The target is a HEAT repeat protein from Fluviicoccus keumensis, possibly a single domain of it. The site is a mostly helical surface where prolines and leucines lie among charged side chains.

Target sequence: MQTPAEPVRTPPPPPPLSEGDQLAKQLRESDPQRRVAAANRLGEMAEAGQLADGPLQQLINTYEMEDSPDVVDAVTLALGKSCHPAALDILVRSLNRDVLRISGLTLSILGANGDFKTMGILDALRKRLEEDSRPEAQLRLKEVNSAIKQIQLRAGRRVECESSPEAGGTDQPPQNASPAEAGPGSVKTDVGR

Starting design, a 63-residue minibinder: MISRRIRRLLIRLRIKRLRRILPKALKDYDKNADTDPEGETEARMNYAKFIDSQIQRGRARLA

Binder helix 1 lies along the target from Pro135 to Lys142, while helix 2 spans Glu136 to Glu143 and reaches Pro69 and Asp70. All structures and binding outcomes here are computed predictions, not measurements. Each mutant is built on the incumbent, the best design so far. Changed residues always belong to the binder, and the partners they touch belong to the target.

The first mutant combines Arg19→Tyr in helix 1 with Arg57→Glu in helix 2. Arg19 forms a salt bridge with Glu136, and Arg57 forms one with Asp70 while resting on Pro69. With these changes, predicted binding is greatly weakened. Tyr19 lies against Pro135 and hydrogen-bonds to Glu136, while Glu57 only grazes Pro69. Removing positive charge opposite acidic residues is a likely cause, though the changes cannot be separated.

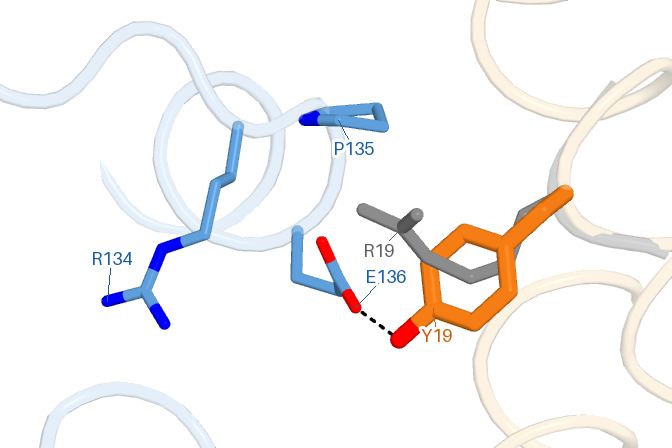
Arg19→Tyr beside target Arg134, Pro135 and Glu136, with the old side chain gray, the new one orange and target residues blue. Dashes in these pictures mark polar contacts in a single prediction; some don't hold up in repeat predictions, and the text doesn't count them.

Next come Leu26→Glu and Arg57→Gln. Leu26, in helix 1, sits against Gln138, Leu139 and Lys142, and Arg57 pairs with Asp70. Modelled engagement of the target wanes sharply. No reliable placement emerges, but putting a carboxylate against Leu139 is plausibly costly.

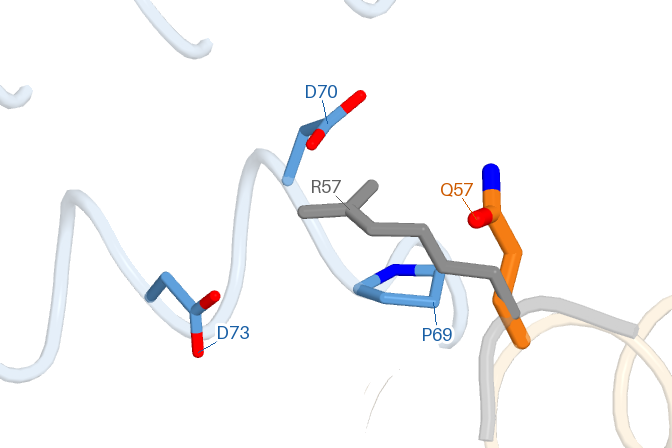
Arg57→Gln overlaid on the earlier pose, near target Pro69, Asp70 and Asp73.

Arg19→Tyr returns with Asp30→Asn, altering the helix 1 residues that pair with Glu136 and Lys142. Predicted binding is judged far worse than the incumbent's. Both salt bridges become hydrogen bonds, and binder Leu26 loses touch with Lys142. Neutral partners may hold these charged residues less well.

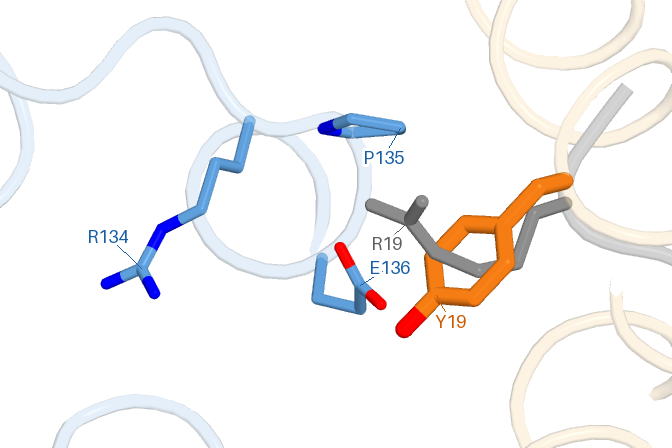
Arg19→Tyr beside target Arg134, Pro135 and Glu136.

Leu22→Phe and Asp30→Gly replace the helix 1 leucine on Pro135 and Glu136 and the partner of Lys142. The pair greatly weakens predicted affinity. The mutant's position is uncertain; the ring may crowd the interface, and glycine both removes a charge and tends to loosen helices.

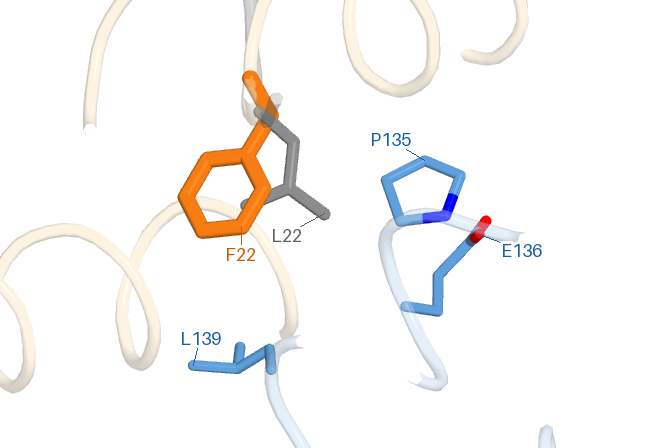
Leu22→Phe overlaid on the earlier pose, near target Pro135, Glu136 and Leu139.

Lys49→Arg and Ala60→Trp both fall in helix 2, where Lys49 touches Glu143 and Ala60 touches Pro69. In simulations, this mutant is predicted to bind more favorably than the incumbent. Arg49 makes a salt bridge with Glu143, and Trp60 spreads over Asp67, Ser68 and Pro69. The guanidinium's reach and the indole's broad face could each help. Both changes carry forward.

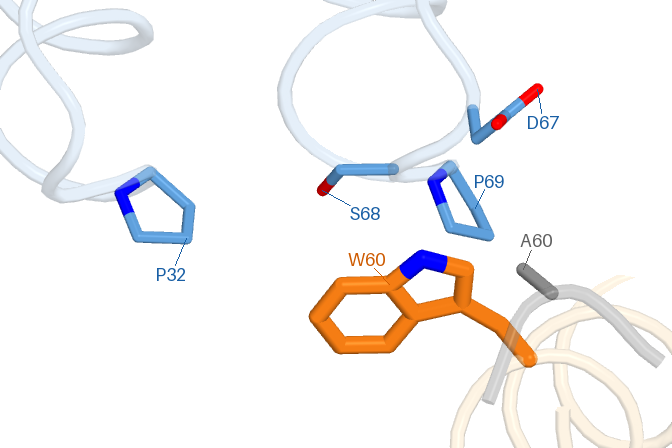
Ala60→Trp with target Pro32, Asp67, Ser68 and Pro69.

Asp30→Trp is paired with Asp52→Ser. Asp30 bridges to Lys142, while Asp52, in helix 2, bridges to Arg140 and touches Leu139. When these are introduced, predicted binding falls steeply. The model cannot place the binder with confidence, perhaps because both basic residues lose their acidic partners.

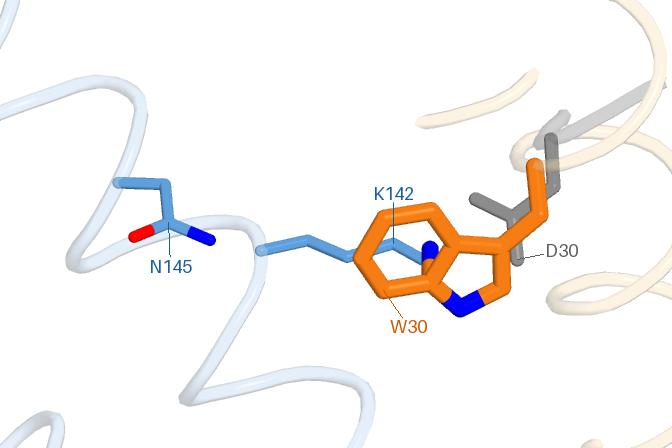
Asp30→Trp near target Lys142 and Asn145.

Arg19→Tyr, Leu22→Asp and Asp52→Asn alter the residues facing Glu136, Pro135 and Arg140. Computed engagement drops markedly, and no dependable pose is found. The changes remove salt-bridging charges and would put an acid near Glu136, any of which could hurt.

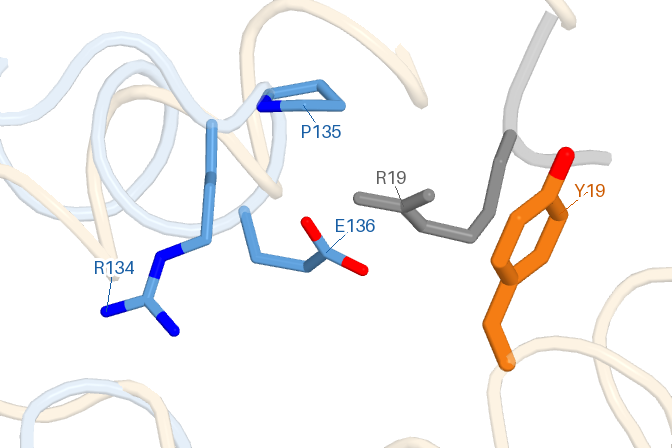
Arg19→Tyr overlaid on the earlier pose, near target Arg134, Pro135 and Glu136.

Arg49→Lys, Arg59→Asn and Arg61→Glu lie in helix 2. Arg49 pairs with Glu143 and Arg59 with Glu136, while Arg61 has no lasting partner. Modelled binding is judged much worse. The binder shifts, Lys49 touches Glu143 without a salt bridge, and neither Asn59 nor Glu61 holds a contact. The lost charge pairs are the likeliest explanation.

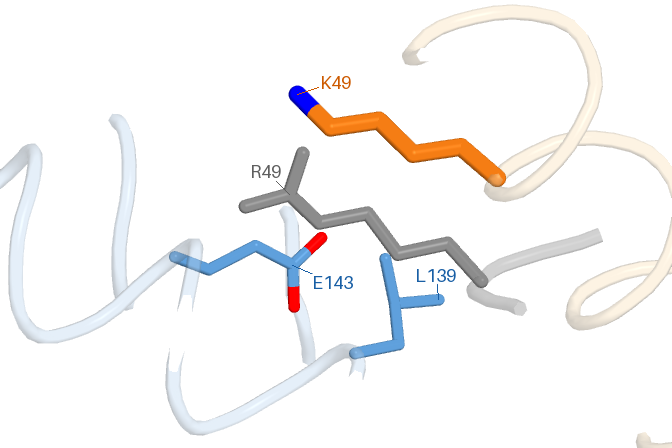
Arg49→Lys beside target Leu139 and Glu143.

Pro23→Ala and Gln56→Arg follow. Pro23, in helix 1, rests on Pro135, and Gln56, in helix 2, just brushes Pro69 and Arg140. Together the changes improve predicted affinity. In a shifted pose, Ala23 keeps the Pro135 contact and Arg56 lies on Pro69, taking over a salt bridge to Asp73 from binder Arg57. Binder Arg19 also settles against Glu136. The new pairing may help, as may removing a proline from a helix. This mutant becomes the incumbent.

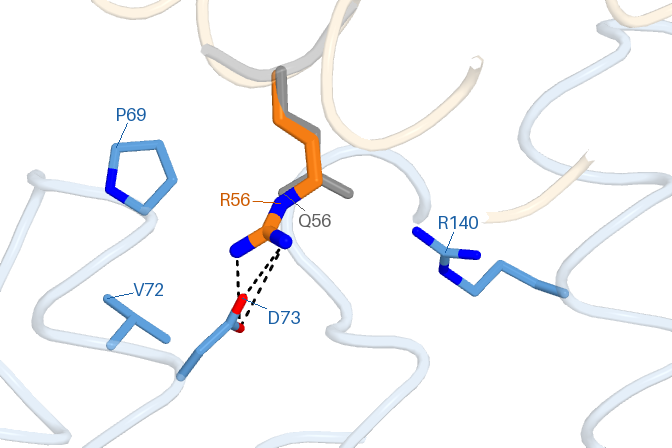
Gln56→Arg among target Pro69, Val72, Asp73 and Arg140.

Arg49→Leu and Asp52→Pro replace the partners of Glu143 and Arg140. In simulations, the mutant is expected to bind far less favorably. Its placement is unreliable; besides the missing charges, proline probably distorts helix 2.

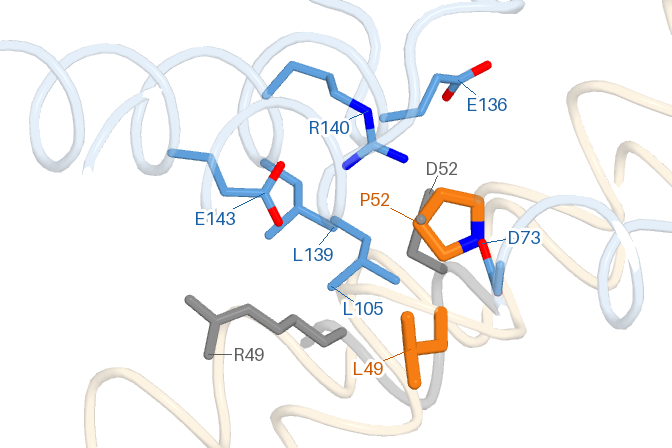
Asp52→Pro and Arg49→Leu near target Leu139, Arg140 and Glu143.

The next changes are Arg19→Lys and Arg57→Ser. Arg19 touches Pro135 and pairs with Glu136, close to the like-charged target Arg134; Arg57 contacts Pro69 and Asp70. Predicted binding is left essentially unchanged, and the incumbent stays. The pose moves, Lys19 keeps the salt bridge, and Ser57 only skims Pro69. The Asp70 bridge appears dispensable here, which suggests that the earlier losses involving position 57 may owe more to the accompanying changes.

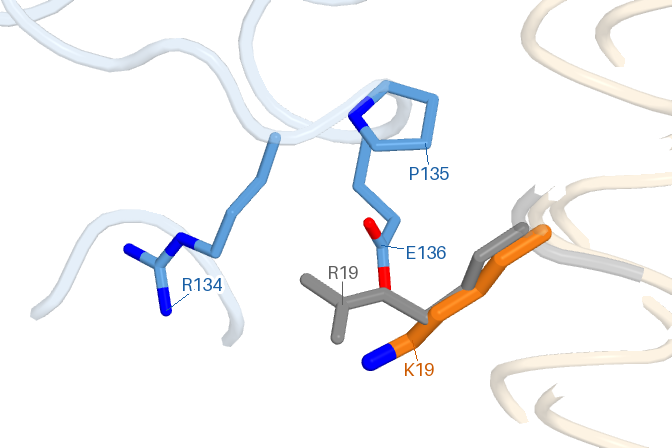
Arg19→Lys beside target Arg134, Pro135 and Glu136.

Leu22→Ile, Tyr29→Phe and Arg59→Asn alter the leucine on Pro135 and Glu136, the helix 1 ring against Lys142, and a salt bridge to Glu136. Modelled engagement wanes sharply, leaving no trustworthy pose. Arg59→Asn is shared with an earlier large loss and is a suspect, though the conservative swaps are not cleared.

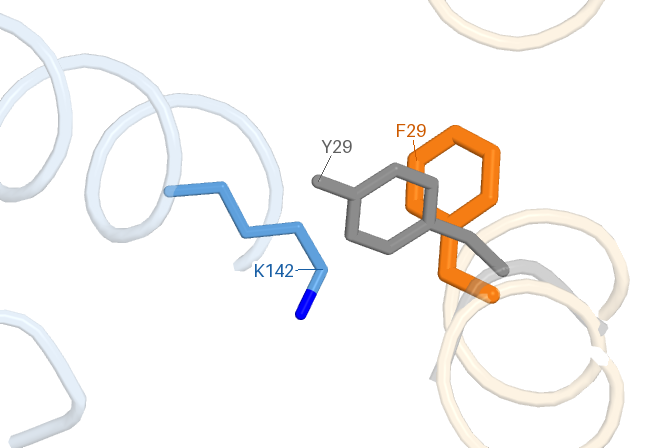
Tyr29→Phe overlaid on the earlier pose, beside target Lys142.

Arg19→Lys now accompanies Ala23→Gln, changing residues that both touch Pro135, with Arg19 also bridging to Glu136. Predicted binding is judged equivalent, so neither is kept. Lys19 retains the Pro135 contact and the bridge, while Gln23 scarcely reaches Pro135. Position 19 seems to accept either basic residue, and position 23 seems fairly tolerant.

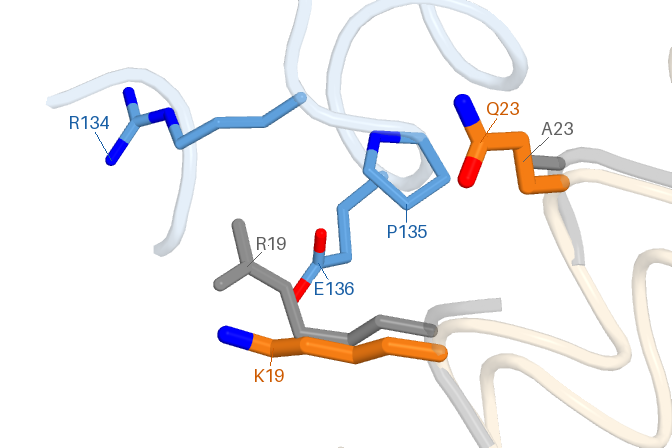
Arg19→Lys and Ala23→Gln near target Arg134, Pro135 and Glu136.

Asn32→Tyr in helix 1, Pro37→Gly in the loop and Ser53→Met in helix 2 replace residues with no persistent target contact. The set improves predicted affinity. Met53 reaches Pro69 and Asp70, and binder Arg56 gains contact with Ser103, although it also nears the like-charged Arg140. Methionine's added packing is a plausible reason, but Tyr32 and Gly37, still off the interface, could act through the fold. All three carry forward.

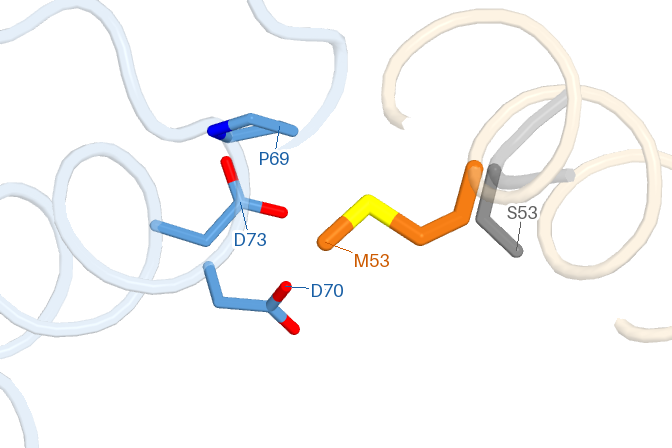
Ser53→Met beside target Pro69, Asp70 and Asp73.

Leu22→Glu and Arg56→His replace the leucine on Pro135 and Glu136 and the arginine that touches Pro69 and Ser103 and pairs with Asp73. In simulations, predicted binding is far less favorable. Glu22 still meets Pro135 but sits near the like-charged Glu136, and His56 keeps only Pro69. Binder Met45, Ile55 and Arg59 lose their contacts with Leu139, Glu136 and Leu100, respectively. Repulsion and the missing bridge probably loosen the interface.

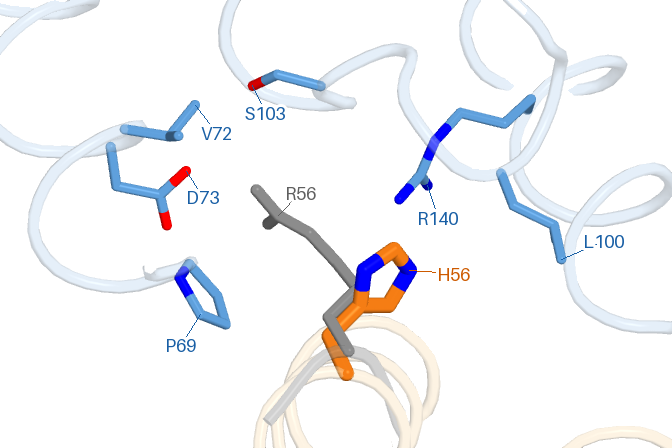
Arg56→His among target Pro69, Asp73, Ser103 and Arg140.

Ala48→Tyr, Asp52→Leu and Trp60→Gln all lie in helix 2. Ala48 grazes Leu139, Asp52 touches it while pairing with Arg140, and Trp60 covers Asp67 to Pro69. With these changes, predicted binding is weakened. Tyr48 meets Leu139, Leu52 meets Glu136 and Leu139, and Gln60 keeps tryptophan's partners. The pose shifts, parting binder Leu22 from Glu136 and binder Arg56 from Ser103. The added packing apparently does not repay losing the Arg140 bridge and the indole.

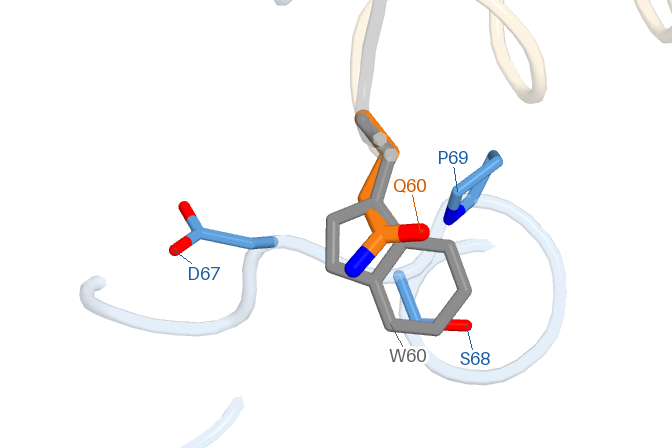
Trp60→Gln by target Asp67, Ser68 and Pro69, with the old binder overlaid on the new pose.

Leu26→Tyr and Ala48→His alter the leucine nestled among Pro135, Gln138, Leu139 and Lys142 and the alanine at the edge of Leu139. Computed engagement falls greatly, and the binder's position is unresolved. The larger rings may overcrowd the space around Leu139.

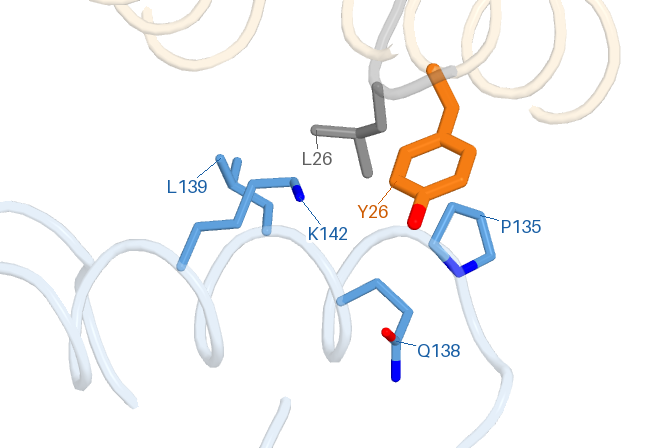
Leu26→Tyr overlaid on the earlier pose, among target Pro135, Gln138, Leu139 and Lys142.

The best design overall carries Pro23→Ala, Asn32→Tyr, Pro37→Gly, Lys49→Arg, Ser53→Met, Gln56→Arg and Ala60→Trp. It is predicted to bind far better than the start, with a confidently modelled interface.

Final sequence: MISRRIRRLLIRLRIKRLRRILAKALKDYDKYADTDGEGETEARMNYARFIDMQIRRGRWRLA

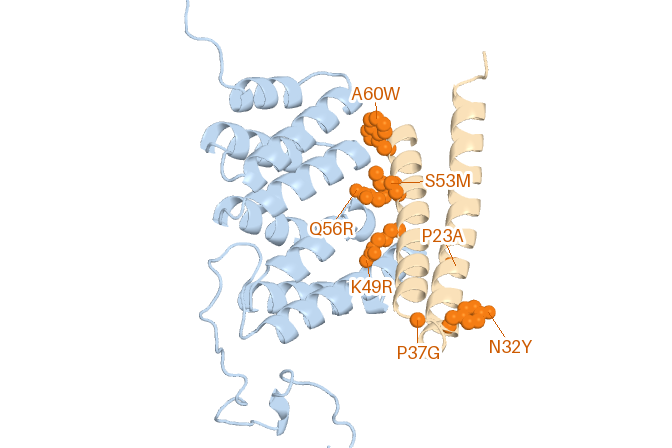
The final complex, with the target pale blue, the binder pale orange and side chains differing from the start as orange spheres.

Since changes always come in groups, the lessons for single positions are inferences. The predictions favor a nonpolar core against the target's Pro135 to Lys142 stretch, built from binder Leu22 and Leu26 and flanked by Tyr29 and Met45. Around it they favor matched charges: binder Arg or Lys at 19 and Arg59 for Glu136, Arg49 for Glu143, Arg56 for Asp73, Asp30 for Lys142 and Asp52 for Arg140. Near target Pro69 they favor side chains with ample packing surface, such as binder Met53 and Trp60, while positions 23 and 57 look more forgiving. They disfavor acids or aromatic rings at binder positions 22 and 26, proline within helix 2, and neutral replacements for the charges at 19, 30, 49, 52, 56 and 59.